Interviewer: The target is competence protein ComK, from Bacillales.

Target sequence: MKLKKTMQKILMLNETLCLVPHYEGKISSIIYTKDESFKFEEKVETIINSYCLQFASNLQGRIQASRERFSFIKNPPIVISELNTIVAMQLPVLHYPESMWILDLSFNVEKTNKQSVIEFHNGLNFKIPLSKNAVMDRKRNAYQLVVECLNIQKKQK

Starting minibinder: SDEEEEDLQEDIADMNRVLSLFFAGSGDEEEAASSSTSAAALRRRIRRLTPEQREVFMRILRKFFSPATIRRVQRRMRQE

Predicted structure:
Amino acid sequence: MKLKKTMQKILMLNETLCLVPHYEGKISSIIYTKDESFKFEEKVETIINSYCLQFASNLQGRIQASRERFSFIKNPPIVISELNTIVAMQLPVLHYPESMWILDLSFNVEKTNKQSVIEFHNGLNFKIPLSKNAVMDRKRNAYQLVVECLNIQKKQK
Amino acid sequence: SDEEEEDLQEDIADMNRVLSLFFAGSGDEEEAASSSTSAAALRRRIRRLTPEQREVFMRILRKFFSPATIRRVQRRMRQE
């Protein structure tokens, strides 16, 4: 992996709302930012793993650490970077077995029948096959990780 | 509406949870109301923060709540 491509993906982290499975020809994922979207041949988990690698870890290790924190729940949120306070959470999507990954945790959740719709500040929305309470529980786990990152940063200063 | 009020109360409760997690030891026995829906209680807890702690708290809030939600809670804190 060349440094230039890696730097571009890292810069997108600050603007990224979510990464979503999307299969169309060679395309396997879409990254949404507040202003536009980008299609990639890499799968969502490959991209998330490359983010973890840039901070000297990998996705599997980050997931295992989170499972231990959250009593071994399935599909926990993870810390990508403690020092930069980068936390991602997972939600299932309707049409694929893979999760979407969310980096902008400020999304709103609306109940729709027995499922949910999440909505980002720019109006982008997704149907989620979980109840509103289940989505909110995952969001609460993510903000616990954010708080832990900030506590680590505070002790290092 | 009743749904909007319930959502606002949930958001206030979540903000109280964040305070309890991040600033443990800054409260008293009434910090057990960390899931409180009271805007007055939230305002009181925020007033106890140093300027530096408040800036960190606002940074956390901006990661988890939309600007519109934050404004609604701030407005409710002024009304109570």

All structures and outcomes here are computed predictions, and none is an experimental measurement.

How does the binder fare with Asp14→Gln, Phe22→Tyr and Pro51→Asp together?

Designer: It is a poorer predicted binder, so the start remains the incumbent. Originally, Asp14 forms a salt bridge with target Arg140 and rests against target Tyr143, Phe22 meets target Val147 and Leu150, and Pro51 has no consistent partner. The candidate cannot be placed reliably on ComK, and no single substitution can take the blame.

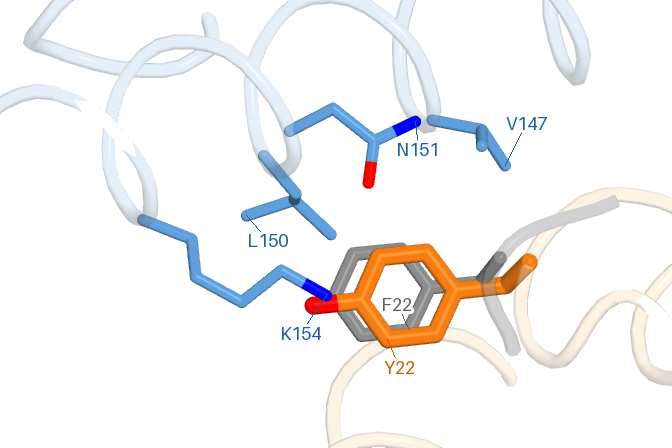
Phe22→Tyr, with the old side chain gray, the new one orange, and target Val147, Leu150, Asn151 and Lys154 blue. Each close-up shows one of several predicted models, with close polar atoms joined by dashes; some don't hold up in repeat predictions, and the text doesn't count them.

Interviewer: What about Asp14→Ile alone?

Designer: That gives a far poorer predicted binder, with no dependable binding arrangement. Isoleucine cannot replace aspartate's salt bridge to target Arg140, which suggests that the charge pairing helps anchor the binder's first helix.

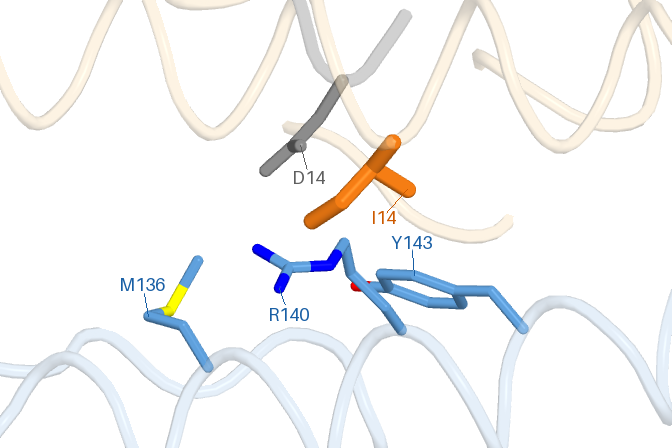
Asp14→Ile beside target Met136, Arg140 and Tyr143.

Interviewer: And Ser26→Leu, further along that helix?

Designer: This candidate is a far better predicted binder and becomes the incumbent. Serine has no regular contact, and leucine only grazes target Lys154. On the binder's fourth helix, however, Val56 now reaches target Leu150, and Ile60 adds target Val146 and Val147. Leucine favors helices more than serine does, so it may help indirectly by settling the fold.

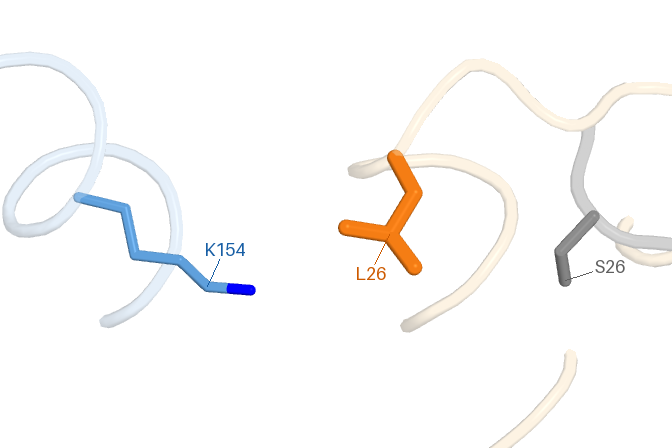
Ser26→Leu near target Lys154, with the old binder overlaid on the new pose.

Interviewer: What does Ser66→Pro do?

Designer: It makes a poorer predicted binder. This loop serine lightly contacts target Ser106, Asn108 and His121, whereas proline leans on Asn108 alone. Proline lacks both the hydroxyl and the backbone NH, and its rigidity may suit the loop badly.

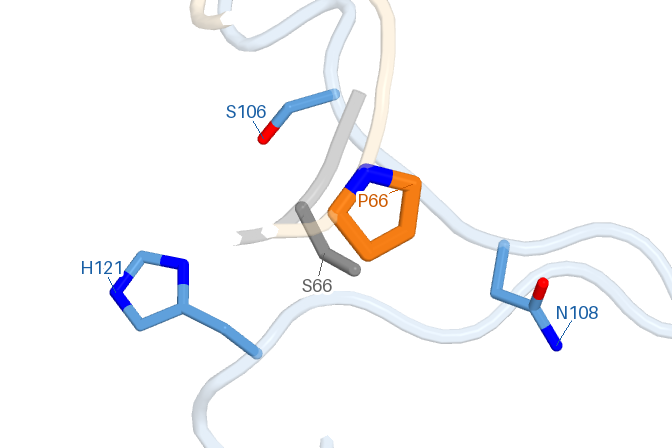
Ser66→Pro with target Ser106, Asn108 and His121.

Interviewer: How about Lys63→Met, in the fourth helix?

Designer: Predicted binding is about the same, and the incumbent stays. Methionine loses lysine's hydrogen bond to the backbone of target Thr85, but keeps the packing against target Thr85 and Val146 and the backbone bond with target Ser106. The positive charge appears dispensable.

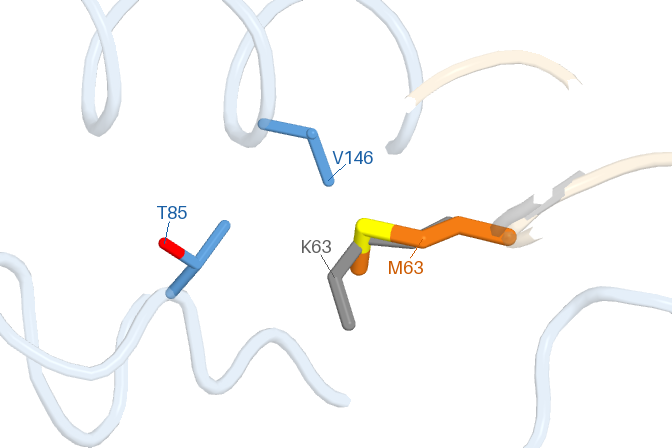
Lys63→Met beside target Thr85 and Val146.

Interviewer: And Lys63→Leu?

Designer: The result is a far poorer predicted binder. The backbone bond with target Ser106 survives, but packing against target Thr85 and Val146 disappears, and binder Asp14, Val56 and Ile60 also lose contacts. Since methionine is tolerated, the site probably needs a long, flexible side chain, which the shorter, branched leucine cannot supply.

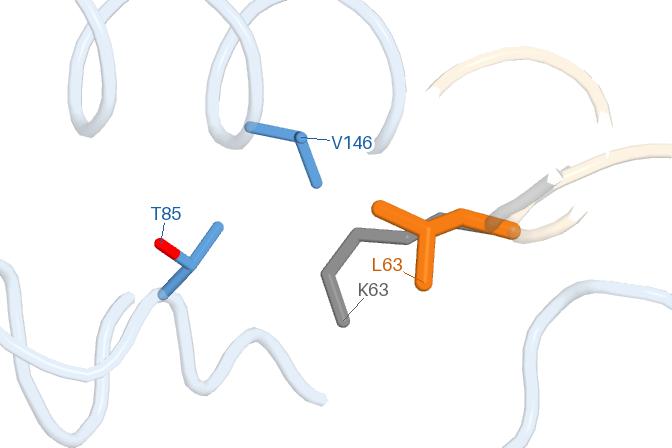
Lys63→Leu beside target Thr85 and Val146.

Interviewer: What happens with Gly25→Ser?

Designer: It is a comparable predicted binder and is not kept. Glycine, in the first helix, just brushes target Asn151, while serine hydrogen-bonds to it. Meanwhile binder Val56 loses contact with target Leu150, possibly offsetting the new bond.

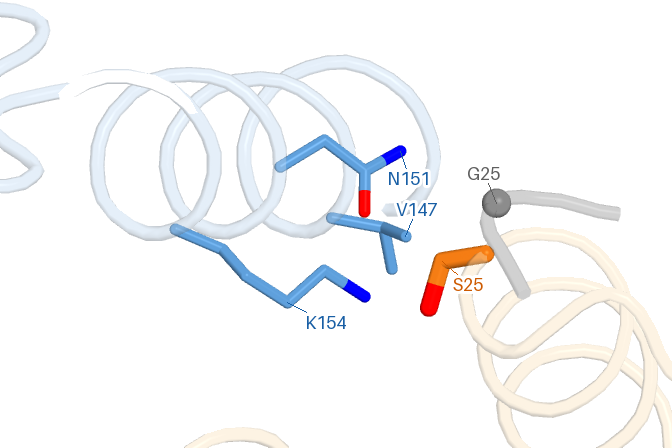
Gly25→Ser with target Val147, Asn151 and Lys154.

Interviewer: Suppose Asp7→Ile, Ile60→Leu and Pro67→Thr come together?

Designer: They yield a far poorer predicted binder whose position on ComK is uncertain. In the incumbent, Asp7 forms a salt bridge with target Lys132, Ile60 covers target Val146, Val147 and Leu150, and Pro67 lies against target His121. Lost charge or altered shape could each matter, but the effects cannot be separated.

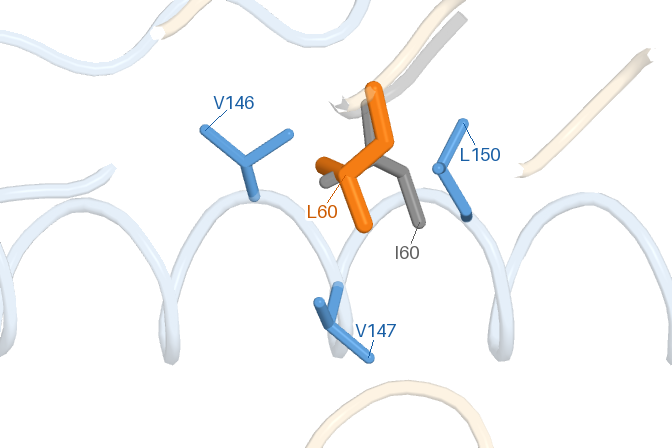
Ile60→Leu with target Val146, Val147 and Leu150.

Interviewer: What about Glu10→Ser, in the first helix?

Designer: It is neither a better nor a poorer predicted binder, so glutamate stays. Although Glu10 pairs with target Arg140 in the starting design, it has no stable partner in the incumbent, so there seems little to lose. Serine merely skims that arginine.

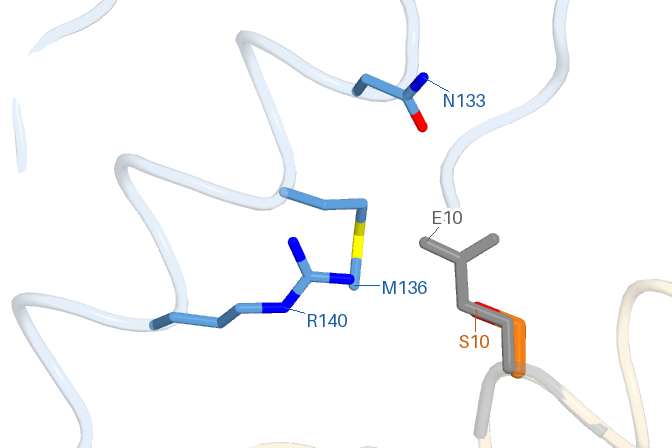
Glu10→Ser near target Asn133, Met136 and Arg140.

Interviewer: How does Phe64→Trp fare?

Designer: It is a far poorer predicted binder, with no trustworthy pose. From the fourth helix, phenylalanine nestles among target Leu105, Lys139, Ala142, Tyr143 and Val146, its backbone hydrogen-bonding to that lysine. Tryptophan is probably too bulky for this largely hydrophobic pocket.

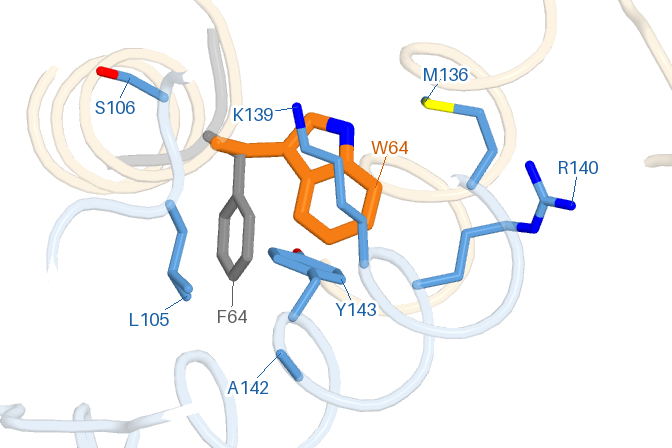
Phe64→Trp among target Leu105, Lys139, Ala142 and Tyr143.

Interviewer: And Asp14→Ser with Phe22→Val and Val56→Ala?

Designer: That combination is a far poorer predicted binder and cannot be positioned with confidence. The incumbent's Asp14 pairs with target Arg140 and hydrogen-bonds to target Tyr143, its Phe22 grazes target Val147, and its Val56 meets target Leu150. All three side chains shrink, and their individual costs are unknown.

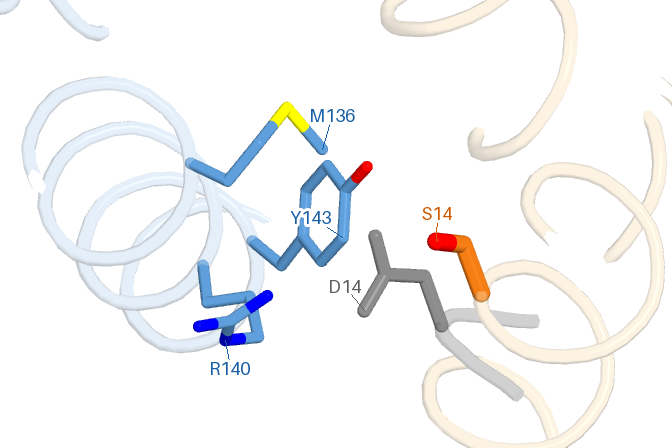
Asp14→Ser beside target Met136, Arg140 and Tyr143.

Interviewer: What does Asp14→Leu do by itself?

Designer: It produces a far poorer predicted binder, again without a reliable placement. Leucine resembles aspartate in shape but offers neither the salt bridge to target Arg140 nor the hydrogen bond to target Tyr143. Together with the isoleucine result, this points to a need for the carboxylate.

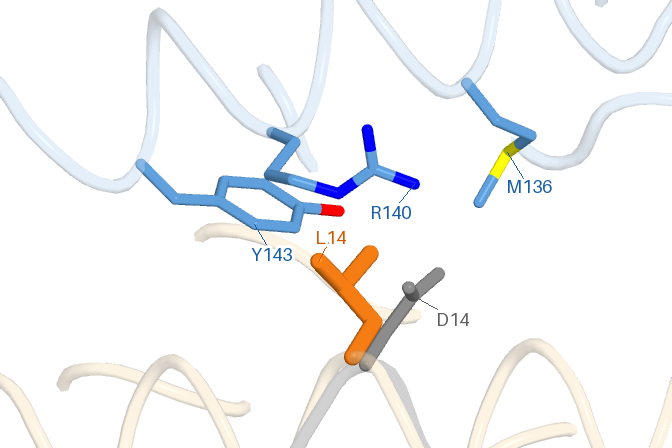
Asp14→Leu beside target Met136, Arg140 and Tyr143.

Interviewer: How about Glu10→Asp?

Designer: Predicted binding is essentially unchanged, and the incumbent stands. Where glutamate has no lasting contact, aspartate lightly touches target Lys132, while binder Val56 slips off target Leu150. As with serine, this position looks tolerant.

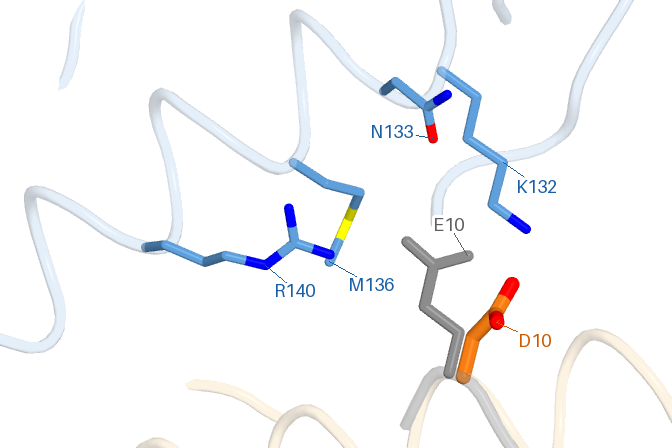
Glu10→Asp near target Lys132, Asn133, Met136 and Arg140.

Interviewer: What happens with Val18→Leu?

Designer: A better predicted binder results, and it becomes the incumbent. Both side chains press against target Tyr143 from the first helix. Elsewhere, binder Asp14 loses its hydrogen bond to that tyrosine, and binder Leu21 and Val56 lose target Val147 and Leu150, respectively. The contacts do not explain the gain.

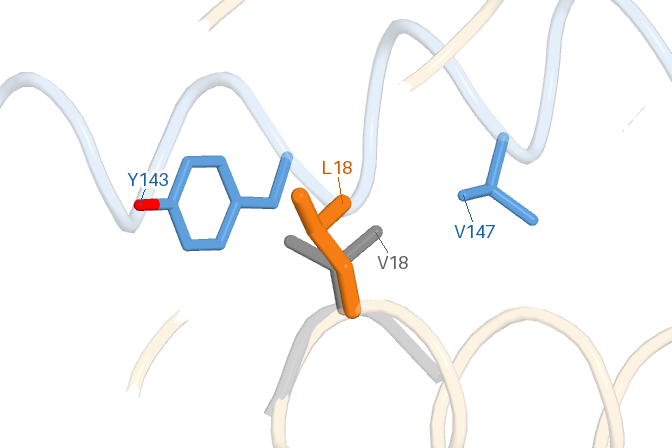
Val18→Leu with target Tyr143 and Val147.

Interviewer: And Leu26→Ser, Pro67→Arg and Gln79→Arg together?

Designer: This is a far poorer predicted binder, with no clear arrangement on ComK. In the incumbent, Leu26 only brushes target Lys154, and Pro67 and Gln79, in the fifth helix, have no consistent contacts. Undoing the helpful leucine plausibly contributes, but the arginines may matter too.

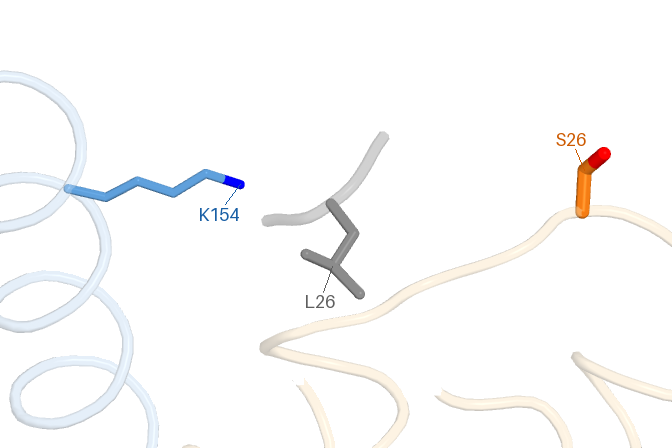
Leu26→Ser near target Lys154, with the candidate overlaid on the earlier design's pose.

Interviewer: What about Leu18→Val, Lys63→Met and Phe64→Leu?

Designer: They make a better predicted binder, which takes over as incumbent. Val18 still meets target Tyr143, and Met63 keeps lysine's packing without its bond to target Thr85. Leu64 retains target Leu105, Tyr143 and Val146 and the backbone hydrogen bond to target Lys139, but stops packing against that lysine and target Ala142. Binder Asp14 regains its bond to target Tyr143, and binder Leu21 and Ile60 regain target Val147, while binder Arg17 no longer rests on target Arg140.

This candidate differs from the earlier, neutral Lys63→Met candidate only by Phe64→Leu. That suggests leucine supplies the gain, perhaps by fitting the pocket more easily.

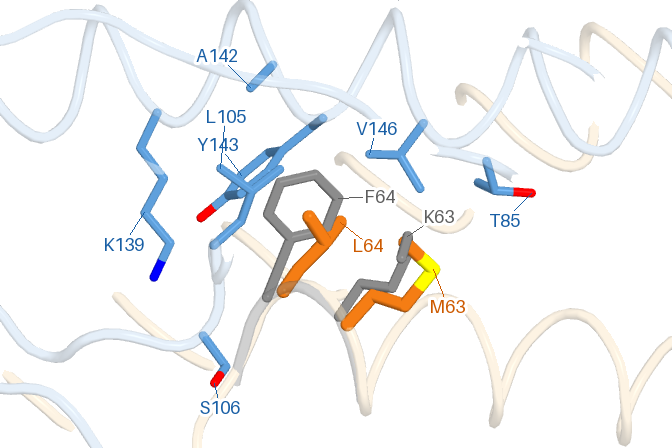
Phe64→Leu and Lys63→Met among target Thr85, Leu105, Lys139, Tyr143 and Val146.

Interviewer: How does Glu55→Gln fare?

Designer: It is a similar predicted binder and is not carried forward. Neither side chain at this fourth-helix position consistently touches ComK, which probably explains why removing the charge matters little.

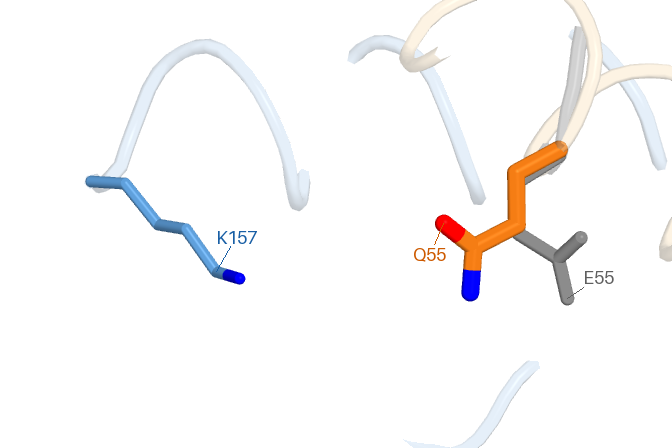
Glu55→Gln with target Lys157.

Interviewer: Which design is best overall?

Designer: The one carrying Ser26→Leu, Lys63→Met and Phe64→Leu. It is a far better predicted binder than the start, with a confidently modelled interface.

Its sequence: SDEEEEDLQEDIADMNRVLSLFFAGLGDEEEAASSSTSAAALRRRIRRLTPEQREVFMRILRMLFSPATIRRVQRRMRQE

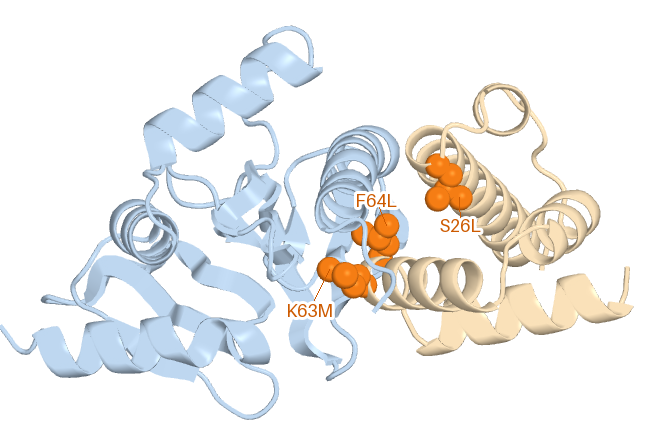
The final complex, with the target pale blue, the binder pale orange, and side chains that differ from the start as orange spheres.

Interviewer: What does ComK want from a binder?

Designer: The predictions favor a charged anchor beside a hydrophobic face. Binder Asp14 is the anchor, engaging target Arg140 and Tyr143. Binder Val18, Leu21, Phe22, Val56 and Ile60 cover the target helix along Tyr143, Val147 and Leu150, and binder Asp7 pairs with target Lys132, though most of these are not tested singly.

On the binder, the predictions also favor leucine at 64, a long, unbranched side chain at 63, serine in the loop at 66, and leucine at 26 despite its scant contact. Leucine at 18 helps in the one setting where it is tested alone, while positions 10, 25 and 55 tolerate the substitutions tried. They argue against hydrophobic replacements for Asp14, leucine at 63, tryptophan at 64 and proline at 66.